The surface that this binder covers is mostly helical, and its middle is greasy and aromatic. Charged and polar side chains ring that center, so a good partner has to fill a nonpolar patch and also answer the charges around it. The target is the type III-B CRISPR protein Cmr5 from Cyanophyceae, and the binder is a nanobody, a single antibody domain that reaches out with three loops called CDRs. Every structure here is modelled, and every change in binding is a computer's estimate from those models, not a laboratory measurement.

Target sequence: MLKLDTRYFSQFAYTGLEEVKKTVDEENYKKATSIVQGLPSYISTWGLHRLCGDGIKYAQTKSENTKYKGQVYQEFLKTLQSLSKVDFNDQCPQTLIKMDLTIYTGLNRLAIELAREWSFWAPAILGEAEET

Starting nanobody, numbered sequentially along the chain: QVQLQESGGGLVQPGGSLRLSCAASGSISGVDLVGWYRQAPGKQREPVAISRSPDITFYAEPVKGRFTISRDNAQNKVYLQMNSLKPEDTAVYYCWLMFRGRTKGSWGQGTQVTVSS

On the target, Phe120, Trp121, Ala124 and Ile125 form the nonpolar center, with Tyr14, Ser10 and Gln11 alongside. Arg7, Glu26, Glu117, Glu128 and Glu131 supply charge. On the binder, CDR2 does much of the covering. Its Phe58 lies against target Ser10, Gln11, Tyr14 and Trp121, its Ile50 against Tyr14, Trp121, Ala124 and Ile125, its Ile56 against Arg7 and Trp121, and its Arg52 against Phe120 and Trp121. From CDR1, Asp32 meets Phe120, and Leu33 meets Phe120 and Trp121. From CDR3, Trp96 packs against Ala124 and hydrogen-bonds to Glu128, Lys104 pairs with Glu131, and the backbone of Gly105 hydrogen-bonds to Glu128. In the framework, Tyr37 hydrogen-bonds to the backbone of Ala124, and Gln44 rests on Glu26.

Each trial mutates the incumbent, the best design so far. A variant that is predicted to do better replaces it; otherwise all of its mutations are dropped.

Trial 1 combines aspartate 32 to threonine, phenylalanine 58 to leucine and threonine 103 to tyrosine. The triple variant is likely to bind the target far less avidly than the incumbent, which stays. The model cannot settle on a reliable complex, so the new contacts are unknown. Asp32 had met target Phe120, and Thr103 had only grazed Glu128. Phe58 had the broadest contact of the three, and leucine probably covers less of that surface because it lacks the aromatic ring.

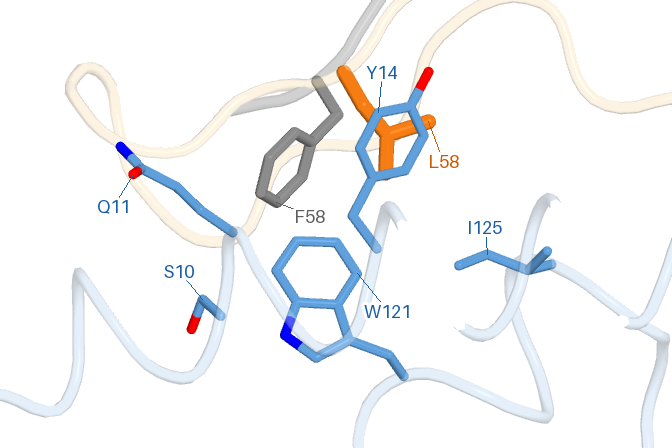
Binder mutation phenylalanine 58 to leucine beside target Ser10, Gln11, Tyr14, Trp121 and Ile125, with the old side chain gray, the new one orange and the target blue. Throughout, dashed lines are the polar contacts of just the one model drawn; the discussion ignores those that don't recur across predictions.

Trial 2 combines leucine 33 to phenylalanine, phenylalanine 58 to isoleucine and tyrosine 59 to leucine. The variant's predicted binding falls far short of the incumbent's, and the starting design is kept. Leu33 had packed against target Phe120 and Trp121, while Tyr59 made only marginal contact with Tyr14. No dependable pose remains to show what replaced them. Isoleucine at 58 is nonpolar but not aromatic, which may leave the area around Tyr14 and Trp121 less well filled.

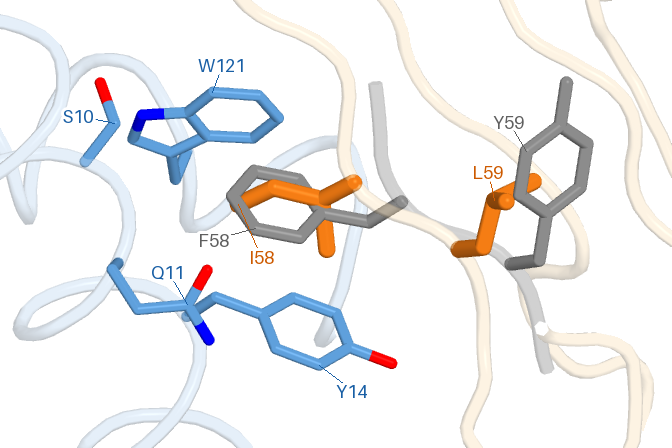
Binder mutations phenylalanine 58 to isoleucine and tyrosine 59 to leucine near target Ser10, Gln11, Tyr14 and Trp121.

Trial 3 combines isoleucine 56 to valine, phenylalanine 58 to leucine and tyrosine 59 to methionine. Introduced into the binder, these mutations give a predicted affinity that is severely compromised, so the incumbent is unchanged. Ile56 had covered target Arg7 and Trp121, next to the surface held by Phe58. Both replacements there are smaller, so a plausible reading is lost nonpolar coverage, though the trial cannot divide the blame.

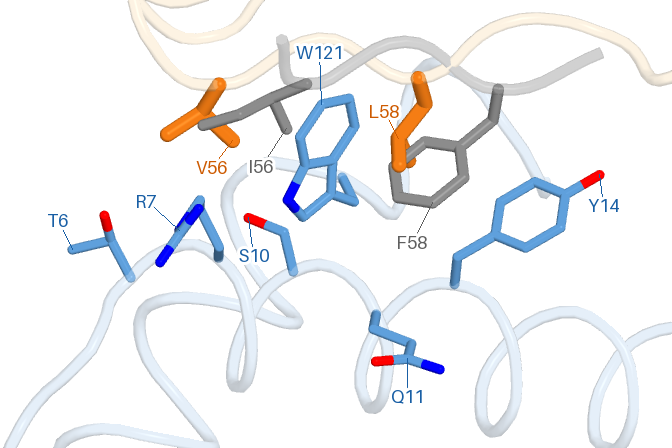
Binder mutations isoleucine 56 to valine and phenylalanine 58 to leucine near target Thr6, Arg7, Ser10, Gln11, Tyr14 and Trp121.

Trial 4 combines arginine 52 to lysine, phenylalanine 58 to glutamine and lysine 104 to histidine. This variant is likely to bind the target much less avidly than the incumbent, which survives again. Arg52 had lain against target Phe120 and Trp121, and Lys104 had paired with Glu131. With no trustworthy complex, the fate of those contacts is unclear. Glutamine 58 puts a polar group where an aromatic ring had faced Tyr14 and Trp121, a likely part of the trouble.

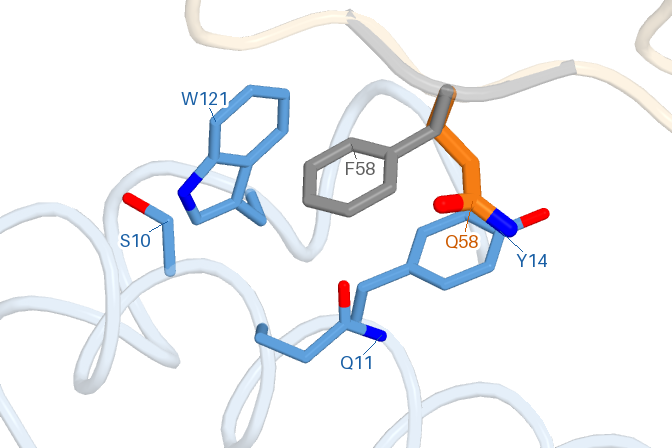
Binder mutation phenylalanine 58 to glutamine, laid onto the earlier design's pose, with target Ser10, Gln11, Tyr14 and Trp121.

Trial 5 combines arginine 52 to serine, phenylalanine 58 to methionine and threonine 103 to aspartate. The variant's binding is predicted to underperform the incumbent's by a wide margin, and nothing is carried forward. Serine is much shorter than arginine and has no charge, so it probably covers less of target Phe120 and Trp121. Methionine at 58 is nonpolar but lacks a ring. The model gives no firm placement in which to weigh one change against another.

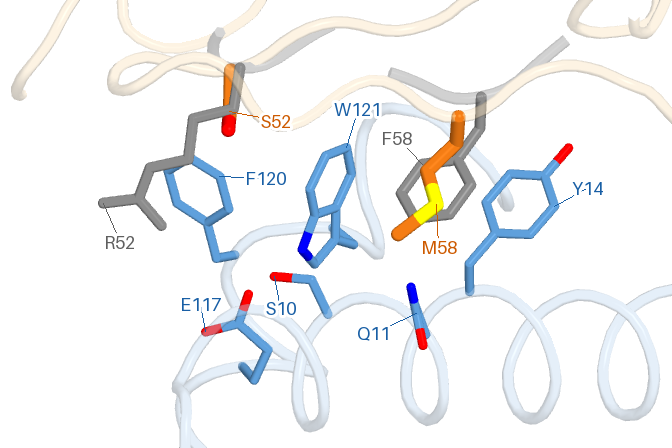
Binder mutations arginine 52 to serine and phenylalanine 58 to methionine near target Ser10, Gln11, Tyr14, Glu117, Phe120 and Trp121.

Trial 6 combines aspartate 32 to asparagine, isoleucine 56 to tyrosine and phenylalanine 58 to leucine. Introduced together, they give an affinity that is expected to be badly compromised, and the starting design remains the incumbent. An aromatic side chain now sits at 56, facing target Arg7 and Trp121, while the one at 58 is gone. The ring at 56 apparently does not make up for the one lost at 58, although the uncertain pose leaves this an inference.

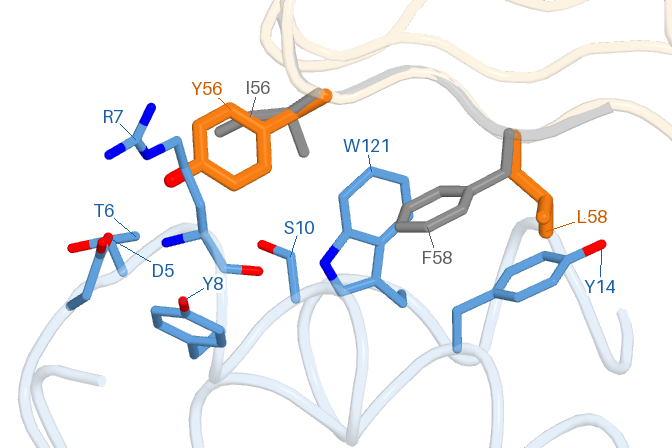
Binder mutations isoleucine 56 to tyrosine and phenylalanine 58 to leucine, laid onto the earlier design's pose, with target Asp5, Thr6, Arg7, Tyr8, Ser10, Tyr14 and Trp121.

Trial 7 combines arginine 52 to lysine, phenylalanine 58 to methionine and glycine 105 to asparagine. The variant is likely to bind the target far less avidly than the incumbent, so all three mutations are discarded. Gly105 had used its backbone to hydrogen-bond to target Glu128. Asparagine still has a backbone, but its added side chain may crowd that spot. Whether this or the loss of Phe58 matters more cannot be told.

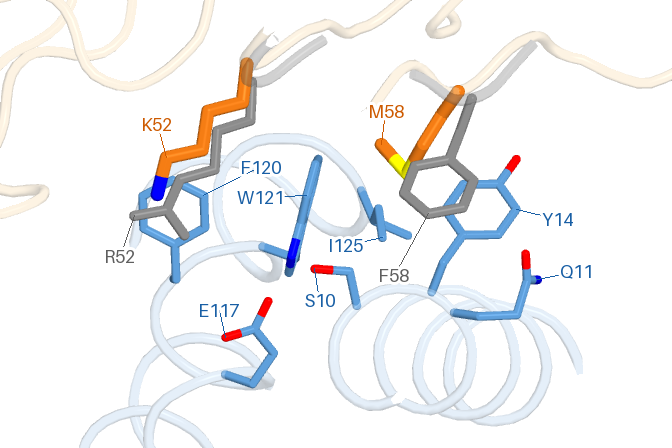
Binder mutations arginine 52 to lysine and phenylalanine 58 to methionine, laid onto the earlier design's pose, with target Ser10, Gln11, Tyr14, Glu117, Phe120, Trp121 and Ile125.

Trial 8 combines leucine 33 to tryptophan, phenylalanine 58 to arginine and threonine 103 to lysine. The variant's binding, as modelled, underperforms the incumbent's heavily, and the incumbent holds. Tryptophan enlarges the side chain facing target Phe120 and Trp121, and lysine places a positive charge near Glu128. Arginine 58 brings charge to a largely aromatic contact with Tyr14 and Trp121, which is a probable mismatch, but no reliable interface is left to confirm it.

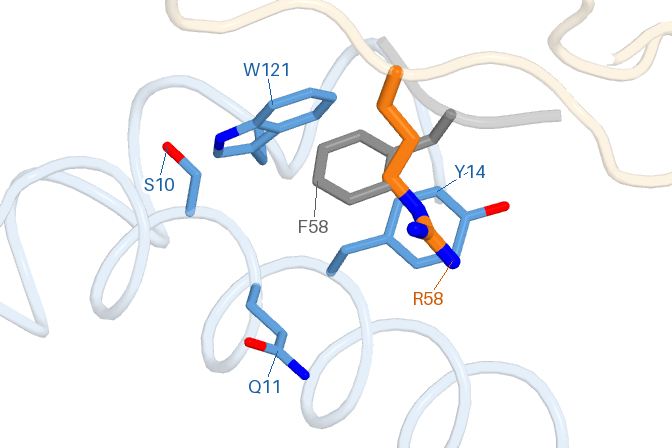
Binder mutation phenylalanine 58 to arginine near target Ser10, Gln11, Tyr14 and Trp121.

Trial 9 leaves Phe58 alone and combines arginine 52 to valine, isoleucine 56 to glutamine and tryptophan 96 to asparagine. Introduced into the binder, the set gives a predicted affinity that is drastically compromised, and the incumbent stays. Trp96 had both packed against target Ala124 and hydrogen-bonded to Glu128. Asparagine is smaller and polar, so it probably gives up nonpolar cover. The changes at 52 and 56 also touch the surface around Trp121, so the cause is shared or unknown.

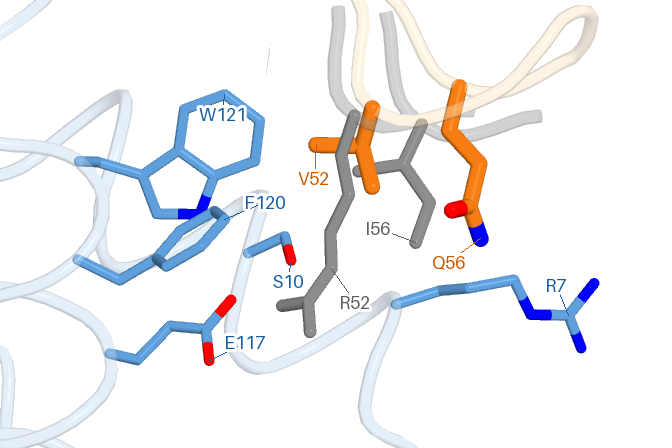
Binder mutations arginine 52 to valine and isoleucine 56 to glutamine, laid onto the earlier design's pose, with target Arg7, Ser10, Glu117, Phe120 and Trp121.

Trial 10 combines leucine 33 to phenylalanine, arginine 52 to glutamine and phenylalanine 58 to isoleucine. The variant is likely to bind the target far less avidly than the incumbent, still the starting design. All three positions had met target Trp121, so the mutations fall on one shared surface. Glutamine 52 loses arginine's positive charge and isoleucine 58 loses the ring, and either could contribute, but the pose is too uncertain to show how.

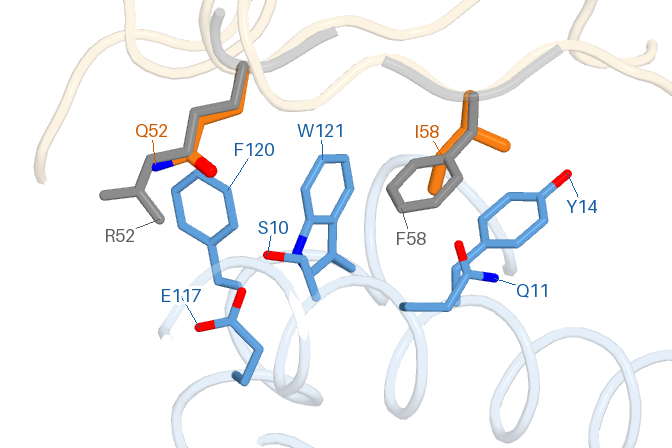
Binder mutations arginine 52 to glutamine and phenylalanine 58 to isoleucine, laid onto the earlier design's pose, with target Ser10, Gln11, Tyr14, Glu117, Phe120 and Trp121.

Trial 11 combines arginine 52 to lysine, methionine 98 to arginine and lysine 104 to arginine. The variant's predicted binding outperforms the incumbent's, and it becomes the new incumbent with all three mutations. Lys52 keeps the packing on target Phe120 and Trp121. Met98 had barely met Pro123, whereas the Arg98 side chain hydrogen-bonds to the backbone of Phe120. Arg104 trades the salt bridge with Glu131 for one with Glu128, and its side chain also hydrogen-bonds to the backbone of Ala129. The added polar contacts in CDR3 probably help, though no single mutation is isolated.

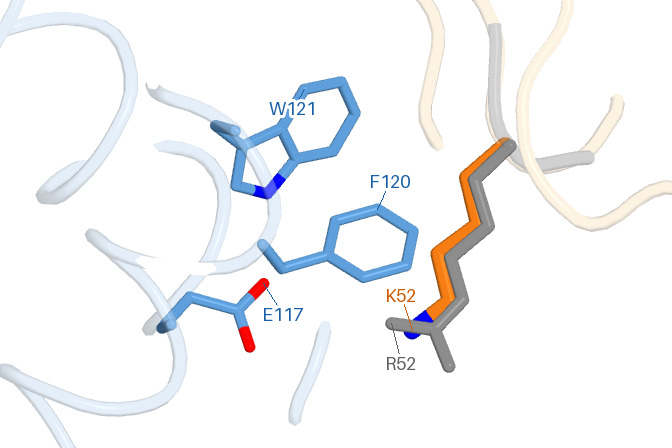
Binder mutation arginine 52 to lysine near target Glu117, Phe120 and Trp121.

Trial 12 starts from that design and combines lysine 52 to arginine, isoleucine 56 to valine and glycine 105 to arginine. Introduced into the binder, these give an affinity that is predicted to be greatly compromised, so the incumbent from trial 11 stays. Arginine 52 was accepted in the starting design, which makes it a less likely culprit. Suspicion falls on the smaller side chain facing target Arg7 and Trp121, or on the bulk added where Gly105 meets Glu128.

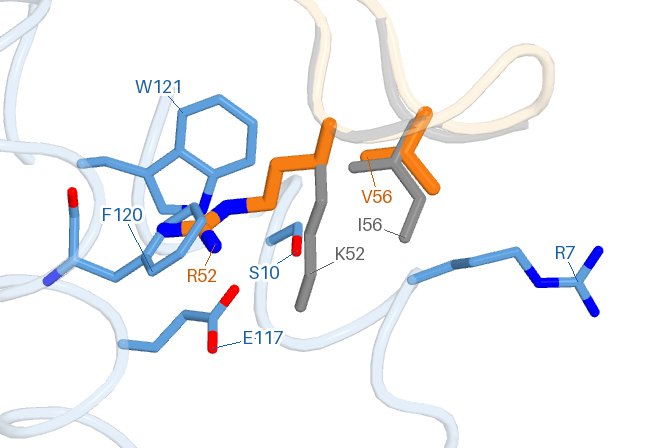
Binder mutations lysine 52 to arginine and isoleucine 56 to valine, laid onto the earlier design's pose, with target Arg7, Ser10, Glu117, Phe120 and Trp121.

Trial 13 combines phenylalanine 58 to proline, tyrosine 59 to leucine and tryptophan 96 to leucine. The variant is likely to bind the target far less avidly than the incumbent, which is retained. Every replacement removes an aromatic ring, two of them from side chains that had packed firmly on the target: Phe58 on the Tyr14 and Trp121 side, Trp96 at Ala124. Lost aromatic cover is a reasonable inference, but the contributions cannot be separated.

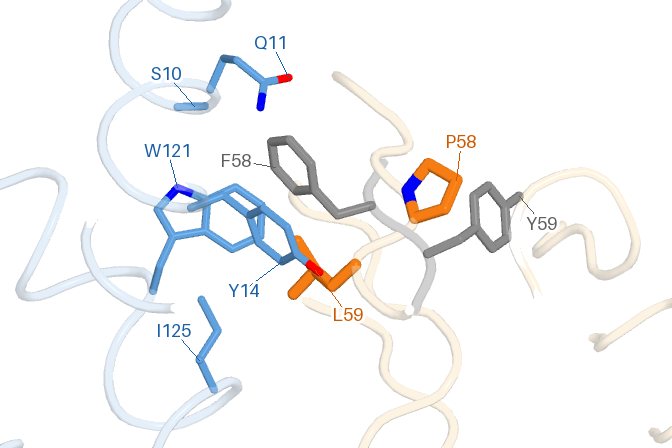
Binder mutations phenylalanine 58 to proline and tyrosine 59 to leucine, laid onto the earlier design's pose, with target Ser10, Gln11, Tyr14, Trp121 and Ile125.

Trial 14 combines isoleucine 50 to methionine, aspartate 55 to glutamate and phenylalanine 58 to tyrosine. The variant's binding is predicted to underperform the incumbent's by far, and the incumbent is untouched. These are gentle swaps: methionine stays nonpolar, glutamate keeps the negative charge near target Arg7, and tyrosine keeps the ring while adding a polar hydroxyl. The known contacts do not explain so large a loss.

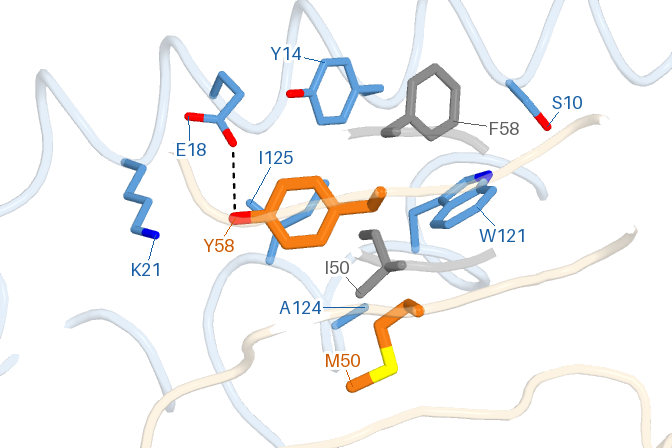
Binder mutations isoleucine 50 to methionine and phenylalanine 58 to tyrosine near target Ser10, Tyr14, Glu18, Lys21, Trp121, Ala124 and Ile125.

Trial 15 combines aspartate 32 to valine, isoleucine 50 to leucine and arginine 104 to histidine. Introduced into the incumbent, they give a predicted affinity that is improved, and this variant takes over. Val32 still meets target Phe120, now with a nonpolar side chain in place of a charged one, which probably suits that ring better. Leu50 keeps Trp121 and Ala124 but lets go of Tyr14 and Ile125. His104 still packs on Glu128 without the salt bridge or the bond to Ala129. Elsewhere, the unchanged Lys52 gains a salt bridge with Glu117. With gains and losses mixed, the contacts explain the result only in part.

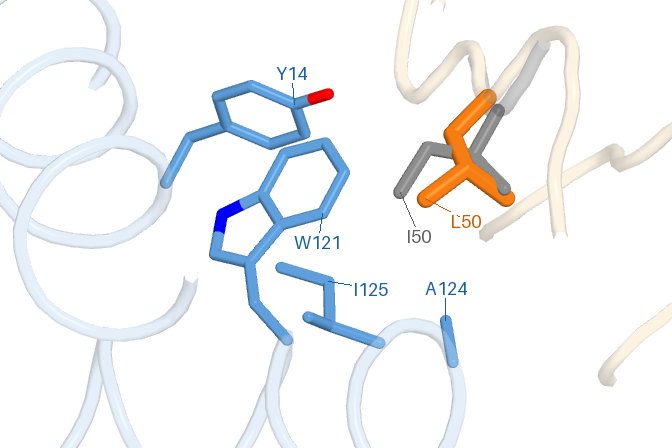
Binder mutation isoleucine 50 to leucine near target Tyr14, Trp121, Ala124 and Ile125.

Trial 16 combines phenylalanine 58 to alanine, threonine 103 to phenylalanine and histidine 104 to aspartate. The variant is likely to bind the target far less avidly than the incumbent from trial 15, which stays. Here the new contacts can be read. Ala58 still touches target Tyr14 and Trp121 but loses Ser10 and Gln11. Phe103 packs on Gln37 and Pro123, a local gain. Asp104 sits close to Glu128, where like charges should repel, and Trp96 loses its hydrogen bond to that same glutamate.

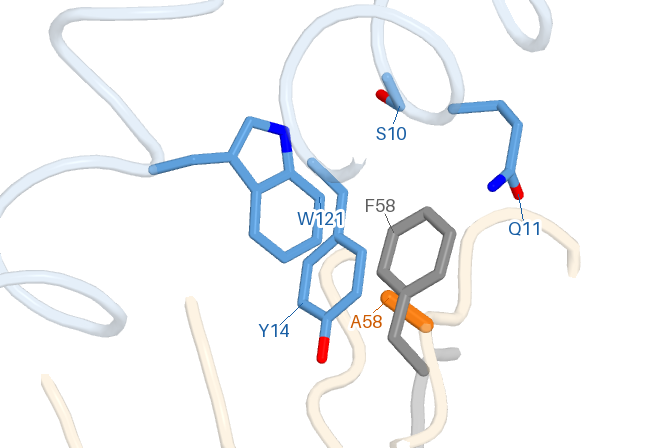
Binder mutation phenylalanine 58 to alanine near target Ser10, Gln11, Tyr14 and Trp121.

Trial 17 combines isoleucine 56 to threonine, tyrosine 59 to methionine and glycine 105 to arginine. The variant's modelled binding underperforms the incumbent's by a large margin, and the incumbent is kept. Threonine is smaller and more polar than isoleucine, so it probably covers target Arg7 and Trp121 less well. Arginine 105 again adds bulk beside Glu128. The complex is not placed reliably enough to choose between them.

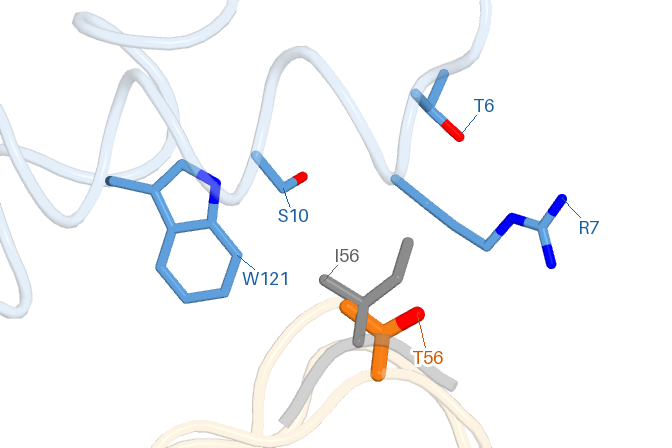
Binder mutation isoleucine 56 to threonine, laid onto the earlier design's pose, with target Thr6, Arg7, Ser10 and Trp121.

Trial 18 combines leucine 50 to isoleucine, lysine 52 to proline and histidine 104 to lysine. Introduced into the binder, they give an affinity that is predicted to be profoundly compromised, and the incumbent stands. Isoleucine 50 and lysine 104 were both present in the starting design, so proline 52 is the likelier source of trouble. It has no charge to pair with target Glu117, though the combination itself could also be at fault.

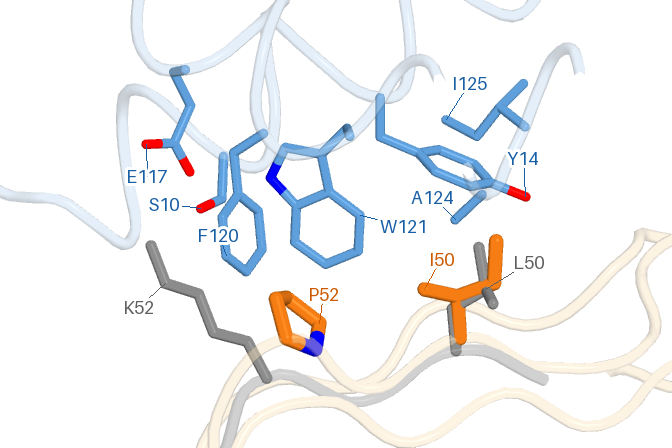
Binder mutations leucine 50 to isoleucine and lysine 52 to proline, laid onto the earlier design's pose, with target Ser10, Tyr14, Glu117, Phe120, Trp121, Ala124 and Ile125.

The best design overall is therefore the trial 15 variant, predicted to bind far better than the starting nanobody. It carries valine 32, leucine 50, lysine 52, arginine 98 and histidine 104.

Final nanobody: QVQLQESGGGLVQPGGSLRLSCAASGSISGVVLVGWYRQAPGKQREPVALSKSPDITFYAEPVKGRFTISRDNAQNKVYLQMNSLKPEDTAVYYCWLRFRGRTHGSWGQGTQVTVSS

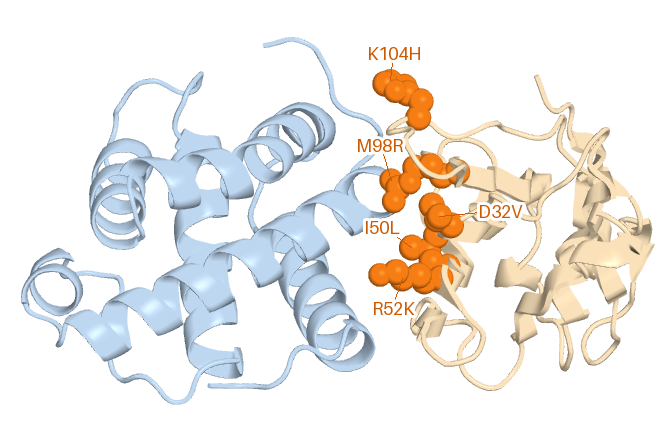
The whole final complex, with the target pale blue, the binder pale orange and the side chains that differ from the start shown as orange spheres.

What does this target want from a binder? The predictions favor an aromatic and nonpolar center with charge placed around it. At position 58 they favor keeping phenylalanine against target Ser10, Gln11, Tyr14 and Trp121. Aliphatic, polar, charged and even tyrosine replacements all appear in failed trials, though always alongside other mutations. Position 56 looks similar: isoleucine covers Arg7 and Trp121, and no substitute succeeds in the combinations tried. Tryptophan 96 is also best kept, since it offers both packing on Ala124 and a hydrogen bond to Glu128.

Position 52 favors a long, positively charged side chain. Arginine and lysine both appear in incumbents, and lysine can pair with Glu117, while serine, valine, glutamine and proline occur only in losing sets. Position 50 accepts isoleucine or leucine, and position 32 accepts a small nonpolar residue against Phe120. Arginine 98 offers a useful hydrogen bond to the backbone of Phe120.

Near Glu128, position 104 tolerates lysine, arginine or histidine, whereas aspartate risks repulsion. Glycine 105 is safest left alone, because both asparagine and arginine there accompany large losses. Changes at 33, 59 and 103 never appear in a winning set, but their partners are suspect too, so those positions remain open questions. Overall, the predictions favor preserving the aromatic and nonpolar core, adjusting charge at the rim, and avoiding negative charge beside the target's glutamates.